Substitutions in an antibody Fv modelled against ribosomal protein uS8

The target is small ribosomal subunit protein uS8 from the Parcubacteria group.

Target sequence: MDPIADMIVRIKNASDSKKKSVVFPHSKLKLTIADVLMKEGFIKSFSKKGKKLIKFIEVELIHTDGVPRIHGVERVSKSSKRIYQKSKDIRKVKSGMGALVLSTPKGIMTDKQARIENVGGEALFKVW

Starting Fv, with VH and VL each numbered sequentially: VH: QVQLQESGPGLVKPSETLSLTCTVSGFPVFLLTVHWVRQAPGKGLEWLGVIDKFEGITYNTPFTSRLTISVDTSKNQFSLKLSSVTAADTAVYYCAREWDNSLAHWGQGTLVTVSS VL: EIVLTQSPDFQSVTPKEKVTITCRASQSVGDDLHWYQQKPDQSPKLLIKHASELESGIPSRFSGSGSGTDFTLTINSLEAEDAATYYCQQSYSERWTFGQGTKLEIK

Predicted complex (target, then binder):
């Protein structure tokens, strides 16, 4: 099971359905990714919900005049084949209008930040 | 700097369960992909399995019924359990961090002997 | 399962000689083939990644070549500290495998 693919598909599907928010099971990795997505303007906000043993993340979605901010998502790295990219090989997504989310030695960040930090990493997914 | 250190029981009786931990310092485990590899005395390296940062687990085929790999984020540790051990499971066990599709960081290894 | 077969299993060598070790994969692995050195009582050490990329901190006398099914590790001008067992490893498949190892000893 790929919980990150599940997360990004849930966000995409909820956005397509014009829902205000979406909820999915918590993990530290998912929380870190949600923070990156918020800072890059793909989601409005996120919060941790639930009891100590059963935790969730609620993500608030963005729509402008009925059009979702998130137009697409694409898994890159998978458990069956992990994909790594060097900083010099990282390319813009949708001419800079999207993002590639990477796991780097300096943390989870986008293609833009990875180039600034001059680091490569595991390419997790694209969002646009 | 990522550092890994295996720890385990040293001696395990046949038919029992071998339990190991891989303690990580210098980096959070939820951002790591870690493999387990073993080496019987005088023999080559044998890949056991991997747990990735998506918590996806793949086991080497002969071990699918006996091997359990897990992670504990709160303790910053990976764990390995191998059930129903025999003398053939005597080996040095390693945890190693994957980076760029290869194993650049290895623990020092821990010897586990299966003997009555 | 992708089987990696190394040759030779064992080689006794003189310092300053050129040493060549081969690794043959049972099916193509592209350039997803890596080389490790293991000295007695030590953990394996990554030497070469992606068939030919020298890992940081590894002496330039080590080099790798090949793609697909046939790969070579070369040690130009062997040093005494290079006495070790060498392993190839593929990361092409979901399930990783190692070659059986090549042991180098100094005459």
């Amino acid at each position: 099971m790929d919980p990150i693919a599940d997360m990004i598909v849930r966000i995409k599907n909820a956005s397509d359905s014009k829902k205000k928010s979406v909820v999915f099971p918590h993990s530290k990795l998912k929380l870190t990714i949600a923070d990156v997505l918020m800072k890059e303007g793909f989601i409005k906000s996120f919060s941790k919900k639930g009891k100590k043993l059963i935790k969730f993340i609620e993500v608030e979605l963005i729509h402008t005049d009925g059009v979702p901010r998130i137009h697409g998502v694409e898994r890159v790295s998978k458990s069956s084949k992990r994909i790594y990219q060097k900083s010099k090989d990282i390319r813009k997504v949708k001419s800079g209008m999207g993002a590639l989310v990477l796991s780097t030695p300096k943390g989870i960040m986008t293609d833009k930040q990875a180039r600034i930090e001059n680091v490569g990493g595991e390419a997790l997914f694209k969002v646009w | 700097q990522v550092q890994l250190q295996e720890s385990g029981p040293g001696l395990v009786k046949p038919s029992e369960t071998l339990s190991l931990t891989c303690t990580v310092s210098g980096f959070p485990v939820f951002l790591l992909t870690v493999h387990w590899v073993r080496q019987a005395p005088g023999k080559g390296l044998e890949w056991l399995g991997v747990i990735d940062k998506f918590e996806g687990i793949t086991y080497n085929t002969p071990f699918t019924s006996r091997l359990t790999i897990s992670v504990d984020t709160s303790k910053n540790q990976f764990s390995l359990k191998l059930s129903s051990v025999t003398a053939a499971d005597t080996a040095v066990y390693y945890c190693a961090r994957e980076w760029d599709n290869s194993l650049a960081h290895w623990g020092q290894g821990t010897l586990v002997t299966v003997s009555s | 399962e992708i089987v990696l077969t190394q040759s030779p299993d064992f080689q006794s060598v003189t310092p300053k000689e050129k040493v060549t070790i081969t690794c043959r994969a049972s099916q193509s692995v592209g350039d997803d083939l890596h080389w490790y050195q293991q000295k007695p009582d030590q953990s394996p050490k990554l030497l070469i990644k992606h068939a030919s990329e020298l890992e940081s901190g590894i002496p330039s006398r080590f080099s790798g070549s090949g793609s697909g099914t046939d790969f070579t590790l070369t040690i130009n001008s062997l040093e005494a500290e290079d006495a070790a067992t060498y392993y190839c490893q593929q990361s092409y498949s979901e399930r990783w495998t190692f070659g059986q190892g090549t042991k180098l000893e100094i005459k």

All structures and outcomes described here are computed predictions, and none rests on an experimental measurement.

Round 1. The substitution VH p.Phe54Leu alters a CDR-H2 residue that rests against target Ile4, Ser77 and Leu124. Predicted binding is far weaker, and the starting design remains the running best. The variant cannot be placed reliably on the target. Since leucine is also hydrophobic, the loss suggests that this site needs the reach or flat surface of a larger side chain.

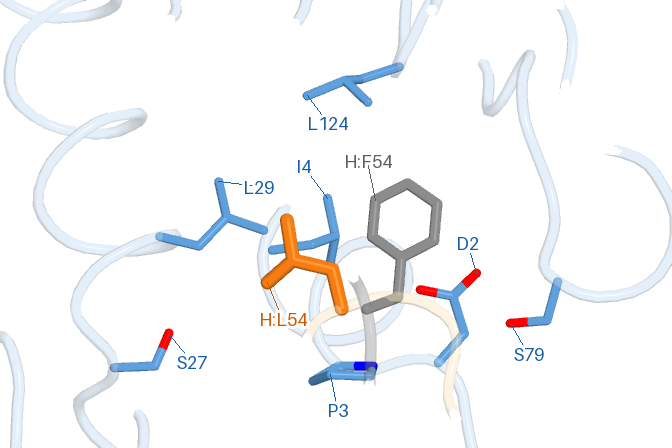
VH p.Phe54Leu is overlaid on the earlier pose near target Ile4, Leu29 and Leu124, with the old side chain gray, the new one orange and target residues blue. Dashes in these pictures mark polar contacts in a single prediction; the text counts only contacts that most of the models share.

Round 2. In CDR-H3, VH p.Ser102Ala removes the hydroxyl from a residue with no persistent target contact. The calculation strongly disfavors the variant, which is discarded. No dependable binding geometry emerges, and the contacts do not explain why; the serine may help to shape its loop.

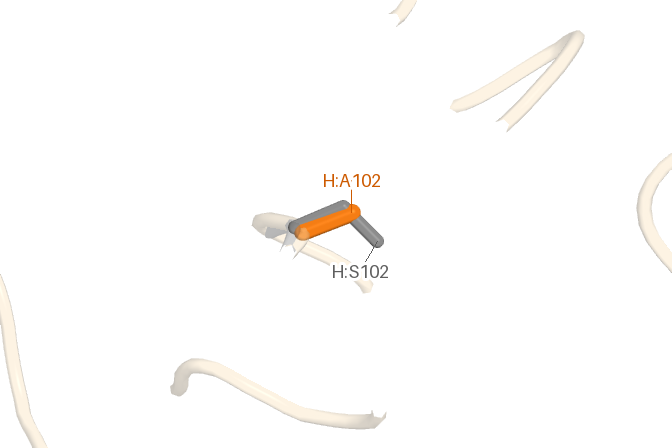
VH p.Ser102Ala is overlaid on the earlier pose, with no target residue close enough to draw.

Round 3. VH p.Phe30Val + p.Phe54Glu replaces two aromatic residues, the first lying against target Lys28 and Leu29, the second against target Ile4, Ser77 and Leu124. The pair comes out far behind in the prediction and is dropped. Its placement is uncertain. Loss of hydrophobic surface is a plausible cause, although the share of each substitution is unknown.

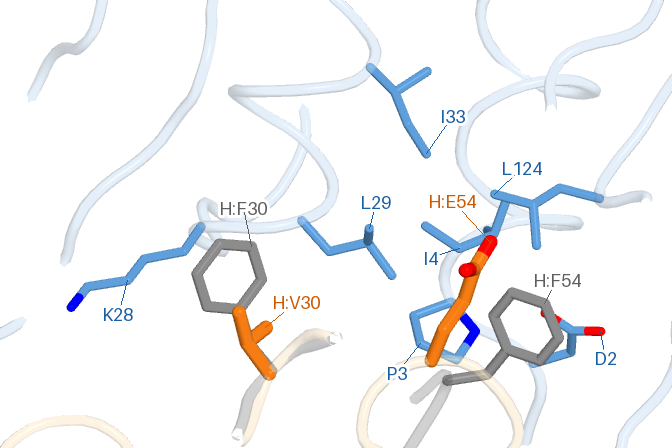
VH p.Phe30Val + p.Phe54Glu is overlaid on the earlier pose beside target Ile4, Lys28, Leu29 and Leu124.

Round 4. VL p.Glu53Trp changes the CDR-L2 glutamate that forms a salt bridge with target Lys86. The modelled interaction gets much weaker, so glutamate stays. The calculation finds no convincing complex, perhaps because the neutral indole gives up the charge pair and is too bulky for its place.

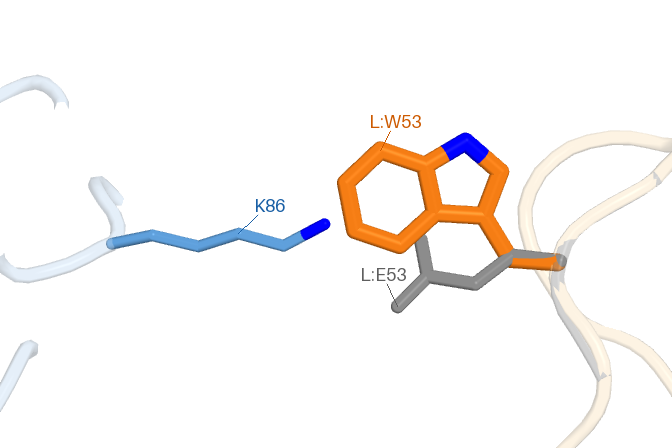
VL p.Glu53Trp is overlaid on the earlier pose next to target Lys86.

Round 5. VH p.Asp100Ser + VL p.Trp96Leu alters both CDR3 loops, where the aspartate grazes target Tyr84 and Lys86 and the tryptophan just reaches target Arg82. Predicted binding is weaker, and neither substitution is kept. The Fv now sits differently: VH Ser100 lies against target Ser47, hydrogen bonds to it through its own backbone, and also bonds to the backbone of target Lys48. VL Leu96 brushes target Lys51. One or both original residues may therefore support the earlier orientation despite their light contact.

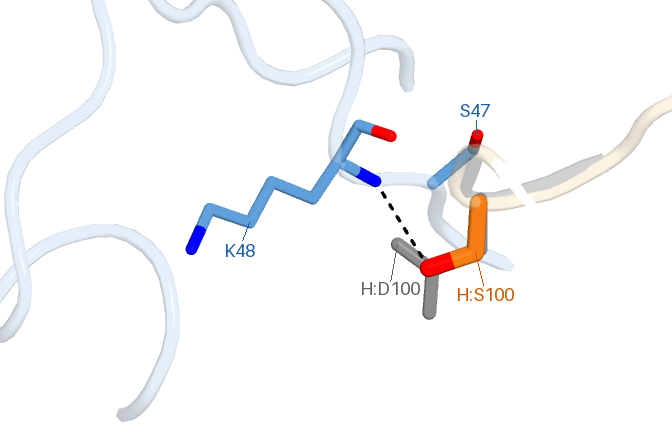
VH p.Asp100Ser is shown with target Ser47 and Lys48, the old binder overlaid on the new pose.

Round 6. VH p.Gly56Leu + p.Asp100Met replaces a CDR-H2 glycine in marginal contact with target Ser79 and the aspartate that skirts target Tyr84 and Lys86. The pair comes out ahead in the prediction and becomes the running best. VH Leu56 lies against target Asp2, Pro3 and Ser79, and VH Met100 against target Tyr84. Nearby, VH Phe54 trades target Ser77 for Leu29, while VH Asp52 loses its packing against target Ser79 and its salt bridge with target Arg82. Added nonpolar contact probably outweighs these losses, but neither substitution can be credited alone.

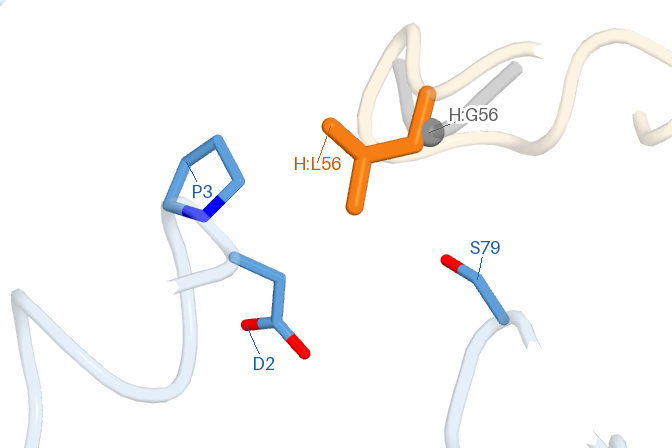
VH p.Gly56Leu is shown with target Asp2, Pro3 and Ser79.

Round 7. VH p.Asn101Gly removes a CDR-H3 side chain that hydrogen bonds to the backbone of target Arg82 and leans on target Tyr84. The variant is heavily disfavored by the calculation and is set aside. It has no well-defined position on the target. Glycine can replace neither side-chain contact, and its flexibility may also loosen the loop.

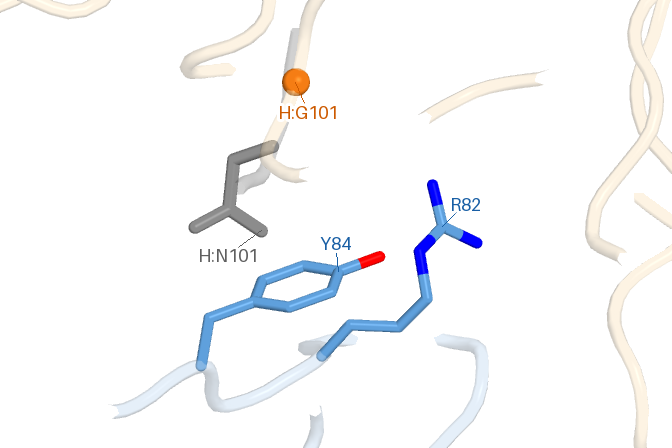
VH p.Asn101Gly is shown with target Arg82 and Tyr84.

Round 8. VH p.Trp99Tyr exchanges the CDR-H3 aromatic that meets target Tyr84, Pro105, Gly120 and Gly121. Predicted binding is about the same, and tryptophan is retained. The tyrosine still covers target Tyr84 and Pro105 and hydrogen bonds to the backbone of target Gly120, which VH Met100 now also touches. These gains may offset the smaller ring.

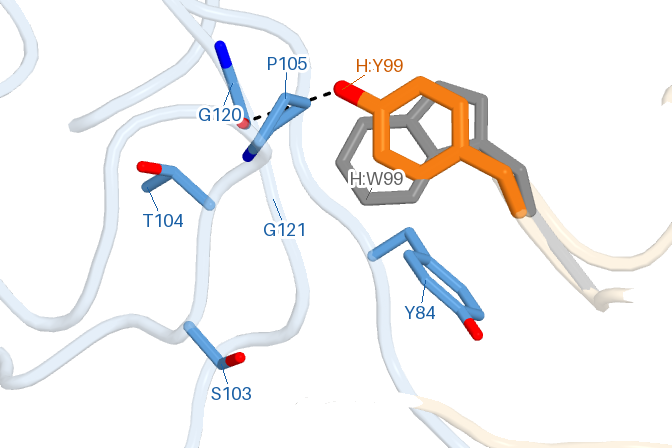
VH p.Trp99Tyr is shown among target Tyr84, Pro105, Gly120 and Gly121.

Round 9. In CDR-H1, VH p.Phe30Glu replaces the ring lying on the target's helical residues Lys28 and Leu29. The modelled interaction gets weaker, leaving the running best unchanged. Glutamate forms a salt bridge with target Lys28 but loses the packing. An exposed charge pair, competing with water, is probably worth less here than covering the leucine and the lysine's aliphatic stem.

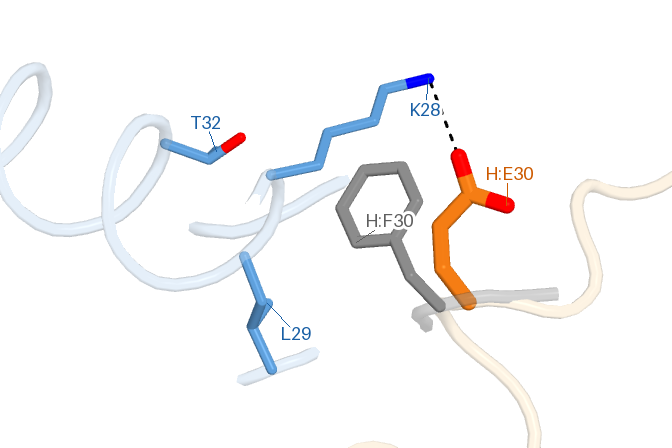
VH p.Phe30Glu is shown with target Lys28, Leu29 and Thr32.

Round 10. VH p.Phe54Arg replaces a ring that now contacts target Pro3, Ile4, Leu29 and Leu124. The calculation favors this variant, which becomes the running best. Arginine forms salt bridges with target Asp2 and Glu122, hydrogen bonds to the side chain and backbone of target Ser77, and lies along target Pro3, Ile4, Ser77 and Lys78. VH Asp52 regains its packing against target Ser79, while VH Leu56 leaves target Pro3. Arginine probably suits the site because its long stem preserves nonpolar contact while its flat, positive tip engages acidic groups, a combination that neither leucine nor glutamate offers.

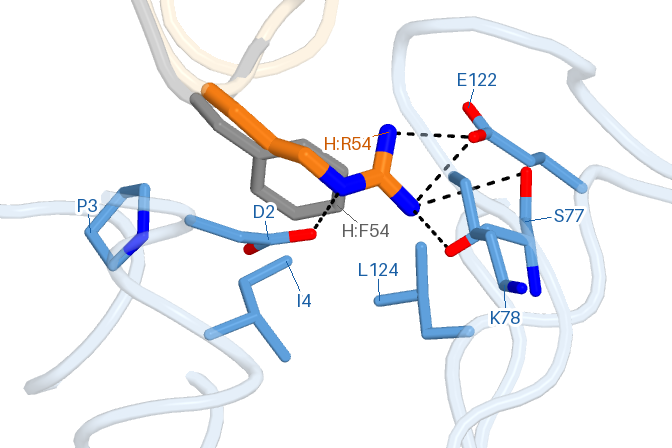
VH p.Phe54Arg is shown among target Asp2, Pro3, Ile4, Ser77, Lys78 and Glu122.

Round 11. VH p.Val50Trp + p.Asp52Tyr changes a valine at the fringe of target Arg82 and the aspartate resting on target Ser79. Predicted binding is much weaker, and the pair is rejected. VH Trp50 meets target Ser79, while VH Tyr52 presses against target Ser79, Arg82 and Glu122 and hydrogen bonds to target Arg75 and Glu122. VH Lys53 switches from packing to hydrogen bonding at target Ser103, and VH Glu55 gains contact with target Pro3 and Ser27. However, VH Arg54 loses target Pro3 and its salt bridge with target Asp2, suggesting that the added bulk displaces more valuable interactions than it creates.

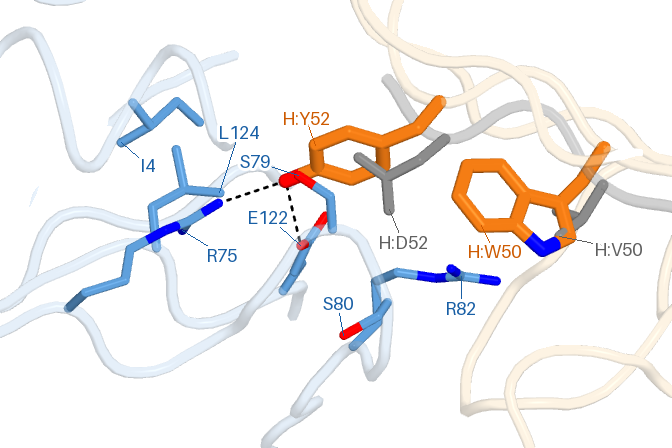
VH p.Val50Trp + p.Asp52Tyr is shown with target Arg75, Ser79, Arg82 and Glu122.

Round 12. VH p.Leu56Lys places a positive charge where leucine touches target Asp2 and Ser79. The variant falls far behind in the prediction, so leucine stays. Lysine keeps only the contact with target Ser79 and forms no salt bridge with Asp2. The position appears to need nonpolar packing despite the nearby acid.

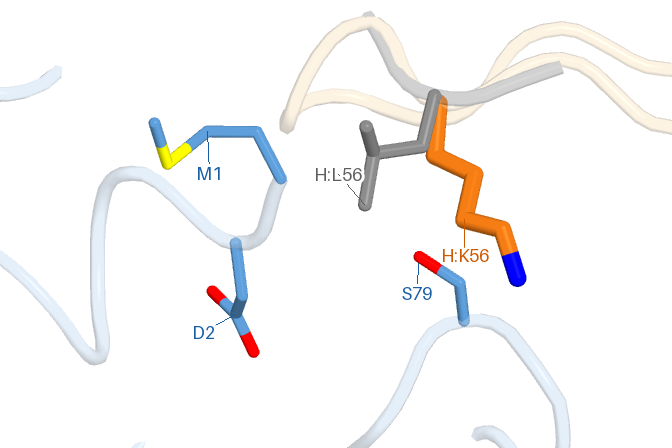
VH p.Leu56Lys is shown with target Met1, Asp2 and Ser79.

Round 13. VH p.Asp52Glu adds a methylene to the acidic side chain lying against target Ser79. The modelled interaction gets far weaker, and aspartate is kept. No trustworthy arrangement of the complex is found. Because the charge is unchanged, a tight limit on length or geometry is the likely cause.

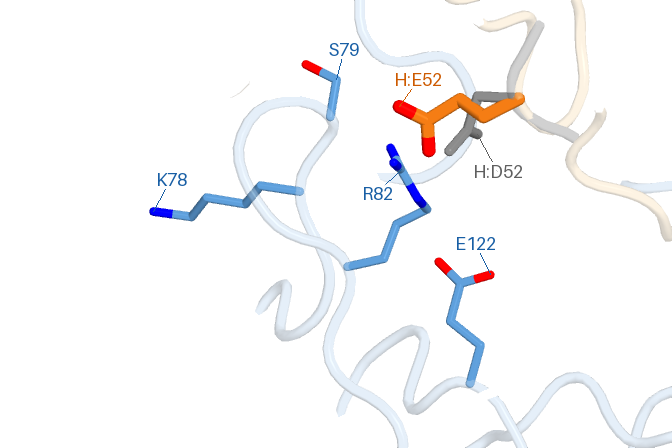
VH p.Asp52Glu is shown with target Lys78, Ser79, Arg82 and Glu122.

Round 14. VH p.Lys53Leu replaces a CDR-H2 lysine that touches target Ser103 and forms a salt bridge with target Glu122. Predicted binding is stronger, making this the running best. Leucine gives up both contacts and settles against target Leu29. With VH Arg54 already paired to target Glu122, the lysine's charge may be dispensable and a hydrophobic contact more useful.

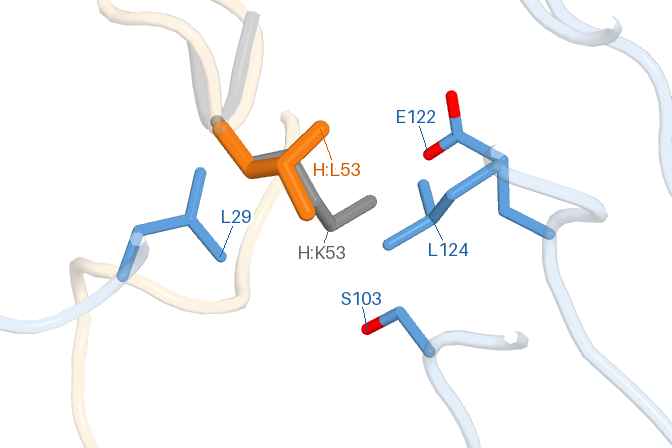
VH p.Lys53Leu is shown with target Leu29, Ser103, Glu122 and Leu124.

Round 15. VH p.Arg54Phe + p.Leu56Lys changes the arginine bonded to target Asp2, Ser77 and Glu122, and the leucine now touching target Met1, Asp2 and Ser79. The calculation strongly disfavors the pair, which is not carried forward. Phenylalanine contacts only target Ile4 and Leu124, and lysine only target Ser79. Both substitutions probably contribute, given the separate comparisons in rounds 10 and 12.

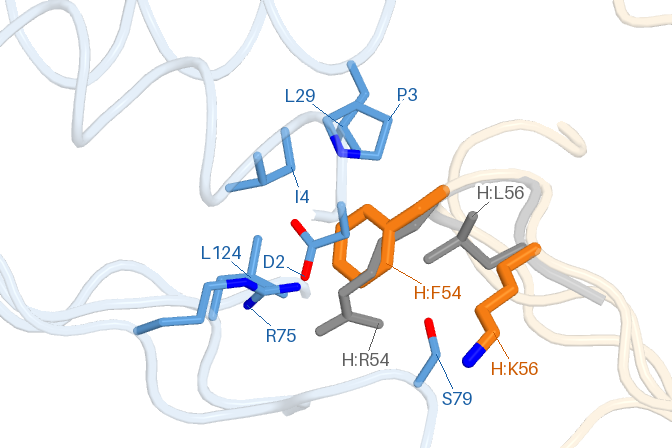
VH p.Arg54Phe + p.Leu56Lys is shown with target Asp2, Ile4, Ser79 and Leu124.

Round 16. In CDR-L1, VL p.Asp32Pro replaces the salt-bridge partner of target Lys81. The variant comes out roughly level in the prediction, and the running best keeps aspartate. Proline makes no lasting contact with the target, which suggests that this charge pair contributes little overall.

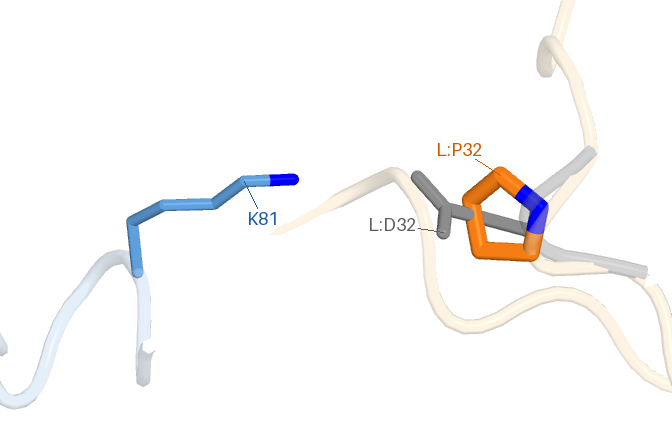
VL p.Asp32Pro is shown with target Lys81.

Round 17. VH p.Asp52Lys reverses the charge of a residue that now both touches and hydrogen bonds to target Ser79. Predicted binding is far weaker, and the substitution is discarded. The variant finds no reliable seat on the target. Excess length would account for both this result and that of glutamate, and repulsion from target Arg82 may add to the penalty.

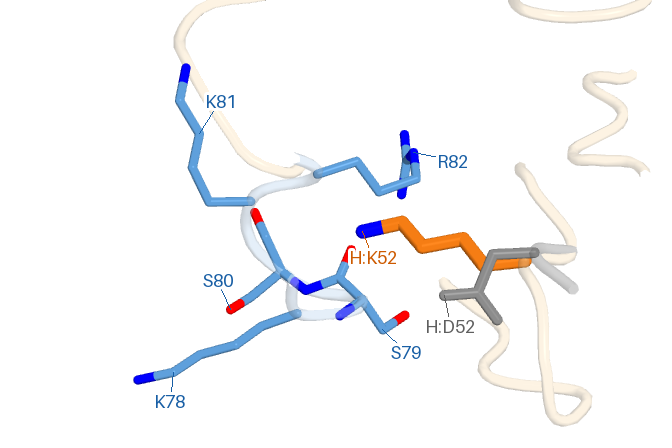
VH p.Asp52Lys is overlaid on the earlier pose near target Lys78, Ser79, Lys81 and Arg82.

The overall best design is that of round 14, carrying VH p.Lys53Leu + p.Phe54Arg + p.Gly56Leu + p.Asp100Met. It comes out far ahead of the starting Fv in the prediction, and its interface is modelled with confidence.

Final Fv: VH: QVQLQESGPGLVKPSETLSLTCTVSGFPVFLLTVHWVRQAPGKGLEWLGVIDLRELITYNTPFTSRLTISVDTSKNQFSLKLSSVTAADTAVYYCAREWMNSLAHWGQGTLVTVSS VL: EIVLTQSPDFQSVTPKEKVTITCRASQSVGDDLHWYQQKPDQSPKLLIKHASELESGIPSRFSGSGSGTDFTLTINSLEAEDAATYYCQQSYSERWTFGQGTKLEIK

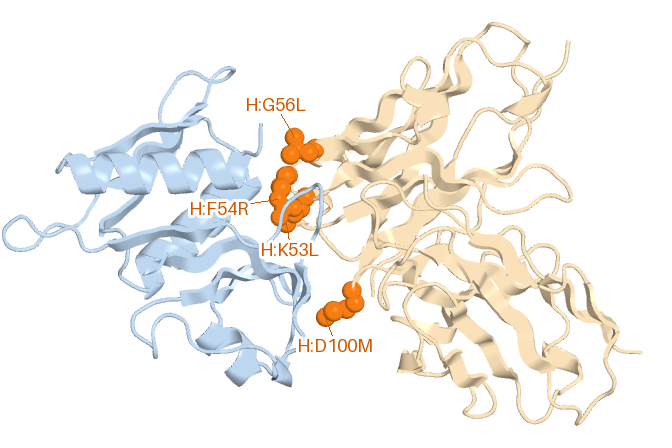
The final complex is shown with the target pale blue, the binder pale orange and the side chains that differ from the start as orange spheres.

Against this target, the predictions favor an interface carried mainly by VH. In CDR-H2 they favor arginine at VH 54, reaching target Asp2, Ser77 and Glu122, flanked by leucine at VH 53 against target Leu29 and leucine at VH 56 against the target's N terminus and Ser79. The short aspartate is preferred at VH 52, and phenylalanine at VH 30 over target Lys28 and Leu29.

Around target Arg82, Tyr84 and Pro105, the calculation accepts either tryptophan or tyrosine at VH 99 and favors keeping VH Asn101 and Ser102. VH Met100 also meets target Tyr84, though it is tested only alongside VH Leu56. VH Glu98 bonds to target Arg82 and Tyr84 in the model but is never varied. In VL, glutamate at 53 is strongly preferred to tryptophan opposite target Lys86, whereas the aspartate at 32 appears replaceable.

The predictions argue against longer side chains at VH 52, leucine at VH 54, lysine at VH 56, glutamate at VH 30 and paired aromatics at VH 50 and 52. A nearby opposite charge is not sufficient reason to introduce a charged residue: the one such substitution that improves predicted binding also keeps close packing against the target.